A binder for this site on the prohead protease from Eubacteriales has a mixed surface to satisfy. Leucines and isoleucines on helices and strands sit beside charged side chains and exposed backbone, so covering the greasy parts risks cutting polar groups off from water.

The target sequence is: MDIRKLLFKTLNIKPITNLTVDNKVYYLHIPNIPKEGQYVEYEILNEYGEDYGDGREILTTYRIQVDIFSYKAGDKFFELEKEIRKAMLSNGFIKENVFDAYEKETKLYHKAMRFNITL

The starting binder is a nanobody (VHH): QVQLQESGGGLVQPGSSLRLSCAASGFTFSKAPLHWVRQAPGKGPEWVSSIIGEISFINYATSVKGRFSISRDNPSKTLYLQMNSLRPEDSAVYYCAAWAKPLDSPTDSGPIYRGQGTQVTVSS

Modelled complex:
């Protein structure tokens, strides 16, 4: 299963990319941290086989994290979270938890959004 | 309640085509990951194909790529598998499966559901 391609196609849409500083989403890390605005990174945290109640493992569960980094925790920051959640849920991802933080050294607000999908 | 019902199987000769259907209800059909899985006598289950999410992201097992085509009709909540150039090794019970949250469930997640299957036998 090509989970990286599924993630890219899910996240690389105008409602999401228009809210980012360079109109892109990044796998793992952004090469150059922008000096303003916000950006999105995504990653696969782990993968494992899934028990289907008959003891057979023919599908794989992928745990996903999507990160928003922003210099402002304003309307655009929350709208980006909303659009990411909407897109992920529309393609069968199940939401898990969300973590908010402020990264003092970079002065960035950080929202880490976790999802899973079994494919 | 989630329901899946396969149909369209049969006994055919090698090289023939069949189209399988799966009528679905009880979940949000357009969003759920939908799969075809098959099981031949004396073998474990084998994943065949999937169609994922509202974007209709499609994948095939290497053994069927180029011969089988998955599709769906969201208004009728029906999943399809068009099987062309059938071979004896394609003989199996074919199941449709969904990873879906039931519409009447209080939980955010649900198990995988499958139907009772439809038999495909390819024999000369």
């Amino acid at each position: 299963m090509d989970i990286r391609k599924l993630l890219f196609k899910t996240l690389n849409i105008k409602p999401i990319t228009n809210l980012t500083v360079d109109n892109k989403v990044y796998y793992l890390h952004i090469p150059n941290i922008p000096k303003e605005g916000q950006y999105v990174e995504y990653e696969i945290l782990n993968e494992y086989g899934e028990d289907y109640g008959d003891g057979r493992e023919i599908l794989t569960t992928y745990r996903i994290q999507v990160d928003i980094f922003s210099y402002k925790a304003g309307d655009k920051f929350f709208e980006l979270e909303k659009e990411i959640r909407k897109a992920m849920l529309s393609n069968g991802f199940i939401k898990e938890n969300v973590f908010d933080a402020y990264e003092k050294e970079t002065k960035l607000y950080h929202k880490a959004m976790r999802f899973n999908i079994t494919l | 309640q989630v329901q899946l019902q396969e149909s369209g199987g049969g006994l055919v000769q090698p090289g023939s085509s069949l189209r399988l259907s799966c009528a679905a209800s009880g979940f949000t059909f357009s969003k759920a990951p939908l799969h075809w899985v098959r099981q031949a006598p004396g073998k474990g289950p084998e994943w065949v194909s999937s169609i994922i999410g509202e974007i209709s992201f499609i994948n095939y097992a290497t053994s069927v790529k180029g011969r089988f085509s998955i599709s769906r009709d969201n208004p009728s909540k029906t999943l399809y598998l068009q099987m062309n150039s059938l071979r004896p090794e394609d003989s199996a019970v074919y199941y449709c499966a969904a990873w879906a949250k039931p519409l009447d469930s209080p939980t955010d997640s649900g198990p995988i559901y499958r139907g009772q299957g439809t038999q495909v036998t390819v024999s000369s």

The structures and binding effects here all come from a prediction model, so treat them as plausible guesses rather than measurements. Residues are numbered sequentially along each chain, not by an antibody scheme. Each design changes the nanobody and is compared with the reference, the best design so far.

What does P33D do in CDR1, where the proline rests against the target's G92, I117 and L119? Predicted affinity falls sharply, and the model cannot place the binder reliably. A carboxylate would probably have to shed water in this nonpolar spot with little in return.

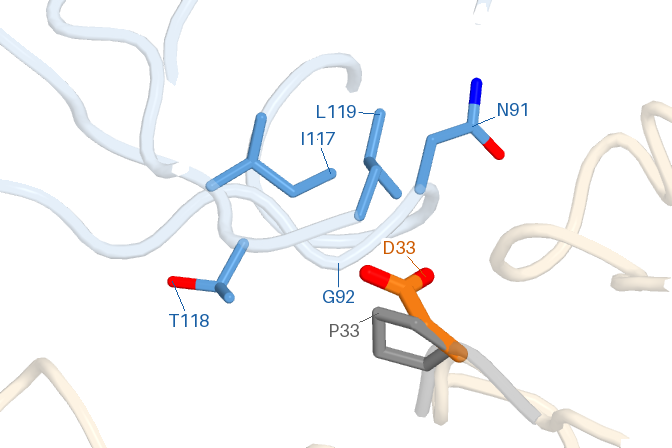
P33D overlaid on the earlier pose, with the old side chain gray, the new one orange and target residues, including G92, I117 and L119, blue. These views use one predicted model apiece and draw its polar contacts as dashes; only those that persist from model to model count as bonds in the text.

In CDR2, E54 touches the target's S90 and uses its backbone to hydrogen-bond with S90 and N91, so how does E54T fare? This design is expected to be a much weaker binder, and no convincing complex emerges. Threonine branches close to the main chain and may disturb the loop shape those bonds need.

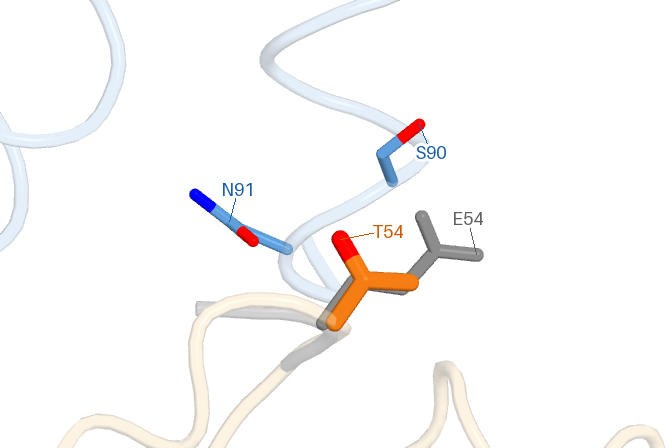
E54T beside target residues S90 and N91.

What about P33A, which puts a methyl group where the proline meets the target's G92, I117 and L119? Predicted affinity rises, and this design becomes the reference. Alanine only grazes those residues and T118, while the binder's W99 gains contact with target I117. A smaller residue may let its neighbors settle closer.

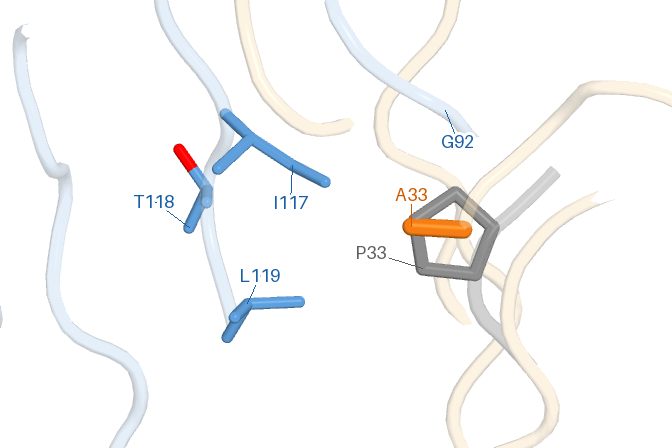
P33A with target residues G92, I117, T118 and L119.

How does the binder respond to D108G in CDR3, where the aspartate forms a salt bridge with the target's K95? The modelled interaction stays about the same, so the reference stands. Glycine makes no lasting contact, suggesting that the bridge contributes little, as is common for ion pairs exposed to water.

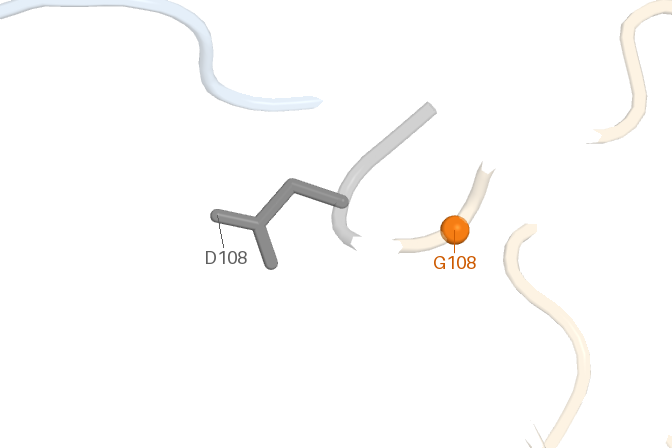
D108G, with the old binder overlaid on the new pose and no target residue near enough to draw.

H35 in CDR1 contacts the target's L59 and L119 and hydrogen-bonds to its T118 backbone, so what follows from H35L? Predicted affinity holds level, and histidine stays. Leucine keeps only the L119 contact, but the binder's V37 and P45 now reach target Y52, and its I52 reaches target M1. These gains may offset the losses.

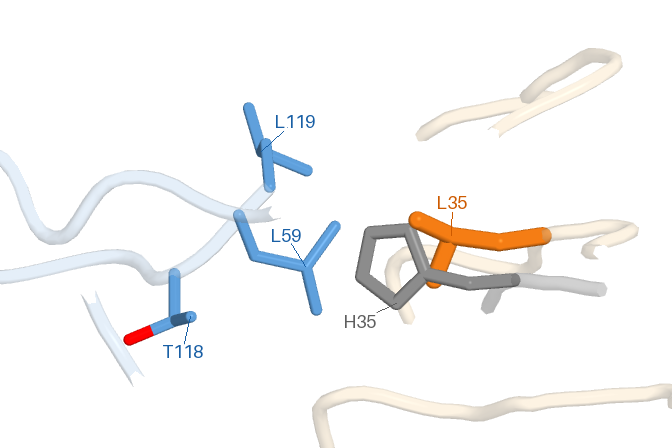
H35L near target residues L59, T118 and L119.

What happens with A33R, at the alanine that brushes the target's G92, I117, T118 and L119? By the model, this design is far less likely to bind, and it has no dependable pose. Together with the aspartate result, this suggests a tight spot suited to a small, uncharged residue.

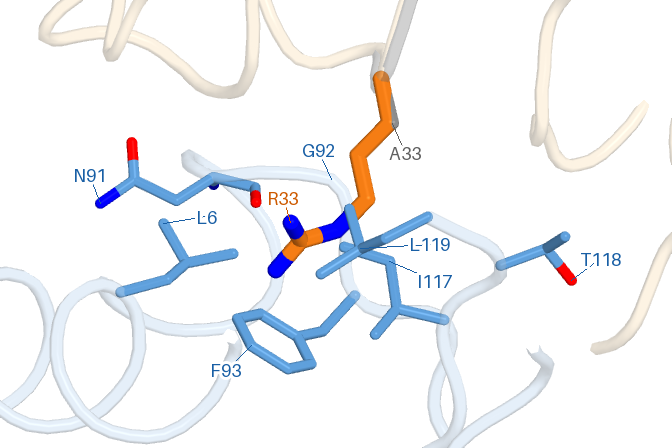
A33R overlaid on the earlier pose, among target residues including G92, I117 and L119.

Does I112A matter, given that this CDR3 isoleucine leans on the target's L59? Expected binding is essentially unchanged, and the reference is kept. Alanine loses steady contact, while the binder's W99 picks up target L59 and lets go of I94 and I117. The loop appears able to rearrange at little cost.

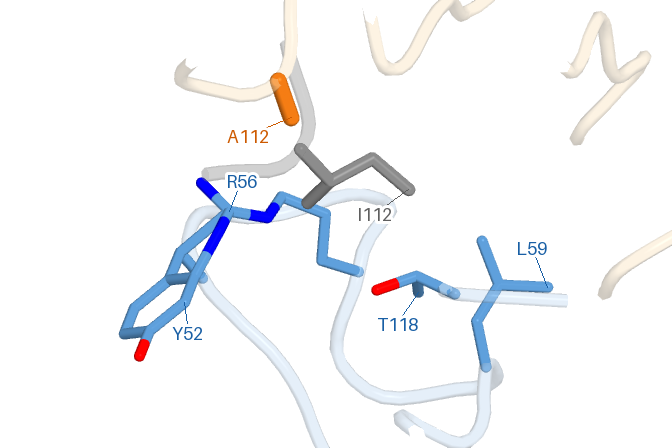
I112A with target residues Y52, R56, L59 and T118.

And W99F, which shrinks the CDR3 aromatic lying against the target's I94, I117 and T118? The modelled interaction gets stronger, and the change joins P33A in the reference. Phenylalanine keeps those contacts and adds target N116, although the binder's D108 loses its salt bridge to target K95. The smaller ring probably fits these strands more neatly.

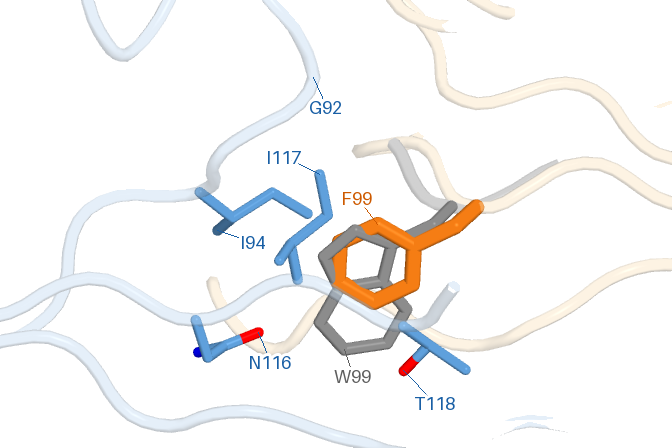
W99F with target residues including I94, N116, I117 and T118.

G53 in CDR2 just skims the target's S90, N91 and G92, so what does G53Q bring? It is predicted to weaken binding greatly, leaving no trustworthy complex to inspect. There may be no room for a side chain, or the loop may need backbone angles that favor glycine.

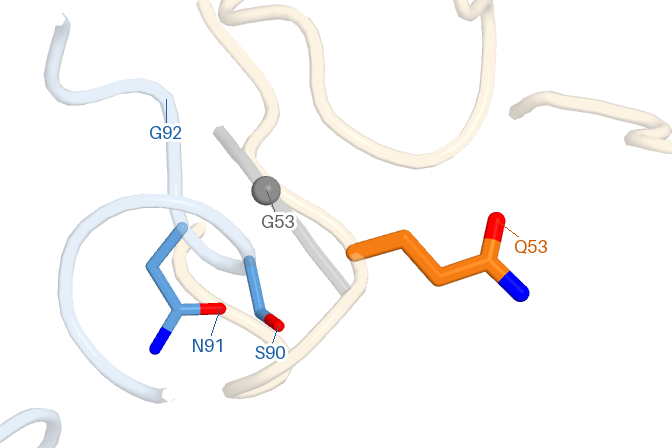
G53Q overlaid on the earlier pose beside target residues S90, N91 and G92.

What is the effect of I112V, with the isoleucine now touching the target's Y52 and L59? Predicted affinity hardly moves, and the change is not adopted. Valine contacts target L59 and T118, and the salt bridge from binder D108 to target K95 returns. As with alanine, size at this position seems to matter little.

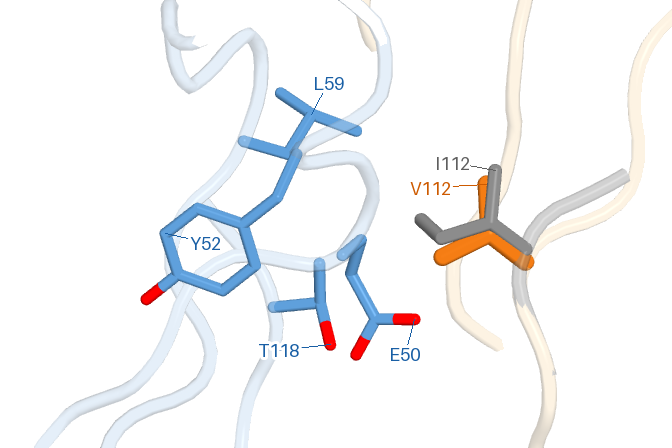
I112V near target residues E50, Y52, L59 and T118.

How does I55H play out in CDR2, where the isoleucine lies against the target's N91 and hydrogen-bonds to it through the backbone? The modelled interaction gets much weaker. Histidine makes its own hydrogen bond to N91, but the packing goes, as do the backbone bonds to N91 from binder positions 54 and 55. The binder's F57 also shifts from target K5 to N91. New contacts, including binder K101 with target I94, apparently cannot make up for a disturbed loop.

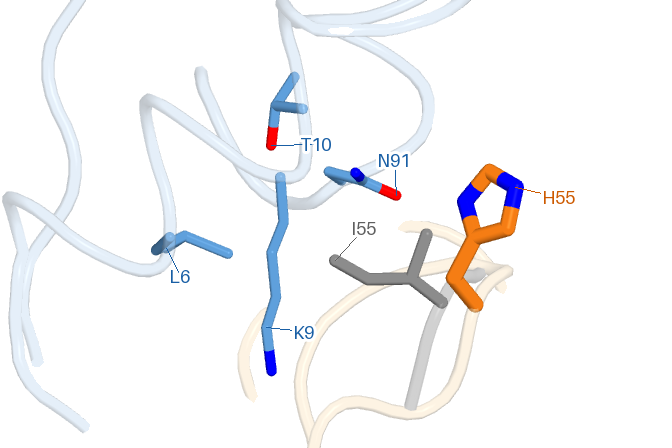
I55H with target residues L6, K9, T10 and N91.

F57 in CDR2 spreads across the target's M1, K5, L6 and K9, so what comes of F57V? Predicted affinity falls. Valine retains only M1, probably because it is too short to cover the leucine and the lysines' hydrocarbon stems on this helix.

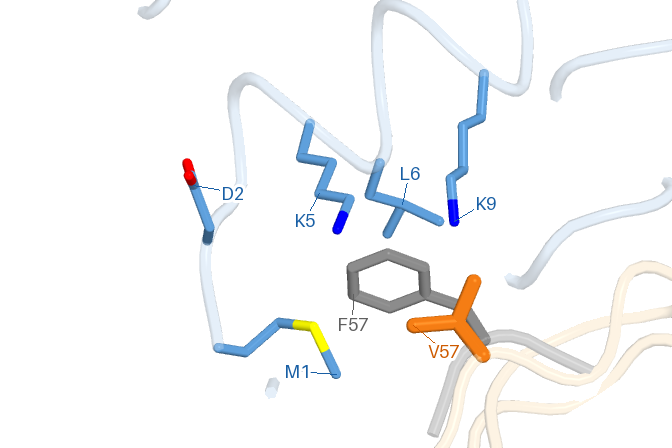
F57V with target residues including M1, K5, L6 and K9.

What if F57D instead swaps that ring for a negative charge beside the target's K5 and K9? This design is expected to be a far weaker binder, and the model finds no reliable arrangement. As with valine, lost nonpolar coverage is the likely cost, and nearby lysines do not guarantee a useful salt bridge.

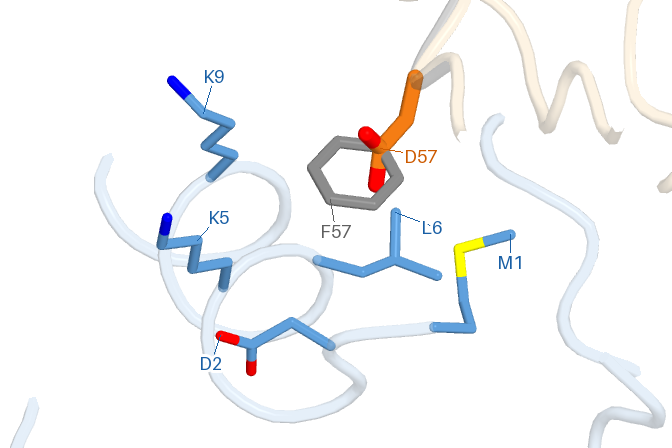
F57D overlaid on the earlier pose near target residues M1, K5, L6 and K9.

Where does S50Y lead, from a CDR2 serine in only faint contact with the target's M1? By the model, binding is about as likely as before, so serine stays. Tyrosine hydrogen-bonds to target D2 and touches L119, and the binder's V37 and P45 gain contacts, while its N59 loses target M1. The added contacts do not explain the flat result.

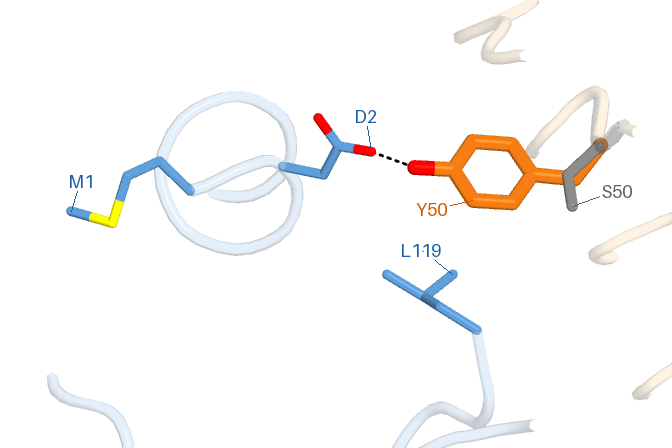
S50Y beside target residues M1, D2 and L119.

I52 in CDR2 nestles against the target's M1, L6 and L119, so how does its isomer do in I52L? The change is predicted to weaken binding. Leucine holds only L119, which suggests that the position of the branch matters here as well as greasiness.

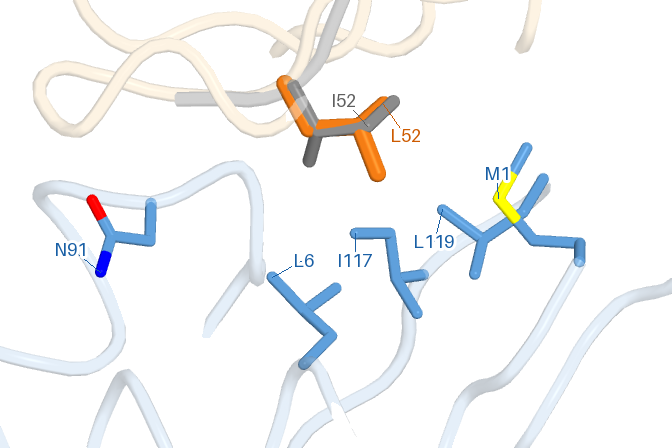
I52L with target residues including M1, L6 and L119.

What does P106T do at a CDR3 proline that has no consistent contact with the target? Predicted affinity rises, and the change enters the reference. Threonine makes no steady contact either, but the binder's P111 now meets target I94. The effect is probably indirect, with the loop settling differently once the proline's constraint is gone.

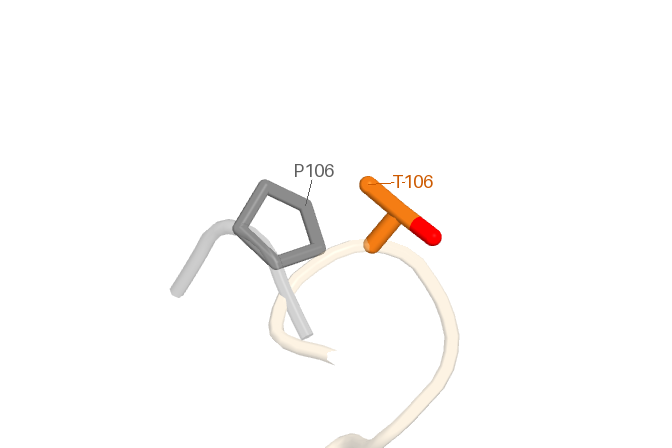
P106T, with the old binder overlaid on the new pose and no target residue close enough to show.

How about F99H, putting a polar ring where phenylalanine meets the target's I94, N116, I117 and T118? The modelled interaction gets weaker. Histidine keeps those contacts and adds hydrogen bonds to N116 and the T118 backbone, while the binder's P111 loses target I94. The new bonds may not repay the cost of taking histidine out of water.

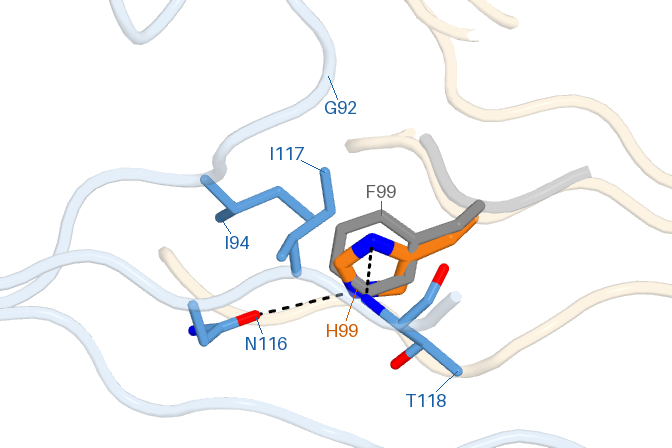
F99H with target residues including I94, N116, I117 and T118.

The best design overall is P33A/W99F/P106T. It is expected to be a much stronger binder than the starting nanobody, though the model is only moderately confident of its interface.

Its sequence is: QVQLQESGGGLVQPGSSLRLSCAASGFTFSKAALHWVRQAPGKGPEWVSSIIGEISFINYATSVKGRFSISRDNPSKTLYLQMNSLRPEDSAVYYCAAFAKPLDSTTDSGPIYRGQGTQVTVSS

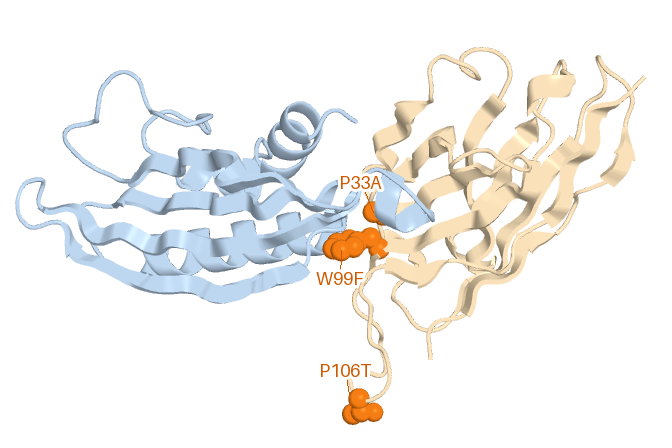
The final complex, with the target pale blue, the binder pale orange and the P33A/W99F/P106T side chains as orange spheres.

For this target, the predictions favor well-fitted nonpolar side chains supported by backbone hydrogen bonds. On the binder, that means a small alanine at 33, phenylalanine at 99 against the target's I94 and N116 to T118, isoleucine at 52 against its L6 and L119, and phenylalanine at 57 across its K5, L6 and K9. They also favor keeping the binder's G53, E54 and I55 beside the target's S90 and N91, and threonine over proline at binder position 106.

Binder positions 35, 50, 108 and 112 tolerate the changes tried, without predicted gain. The things to avoid are charge at 33 or 57, bulk at 33 or 53, a shorter side chain at 57, and trading nonpolar side chains at 55 or 99 for histidine and its hydrogen bonds.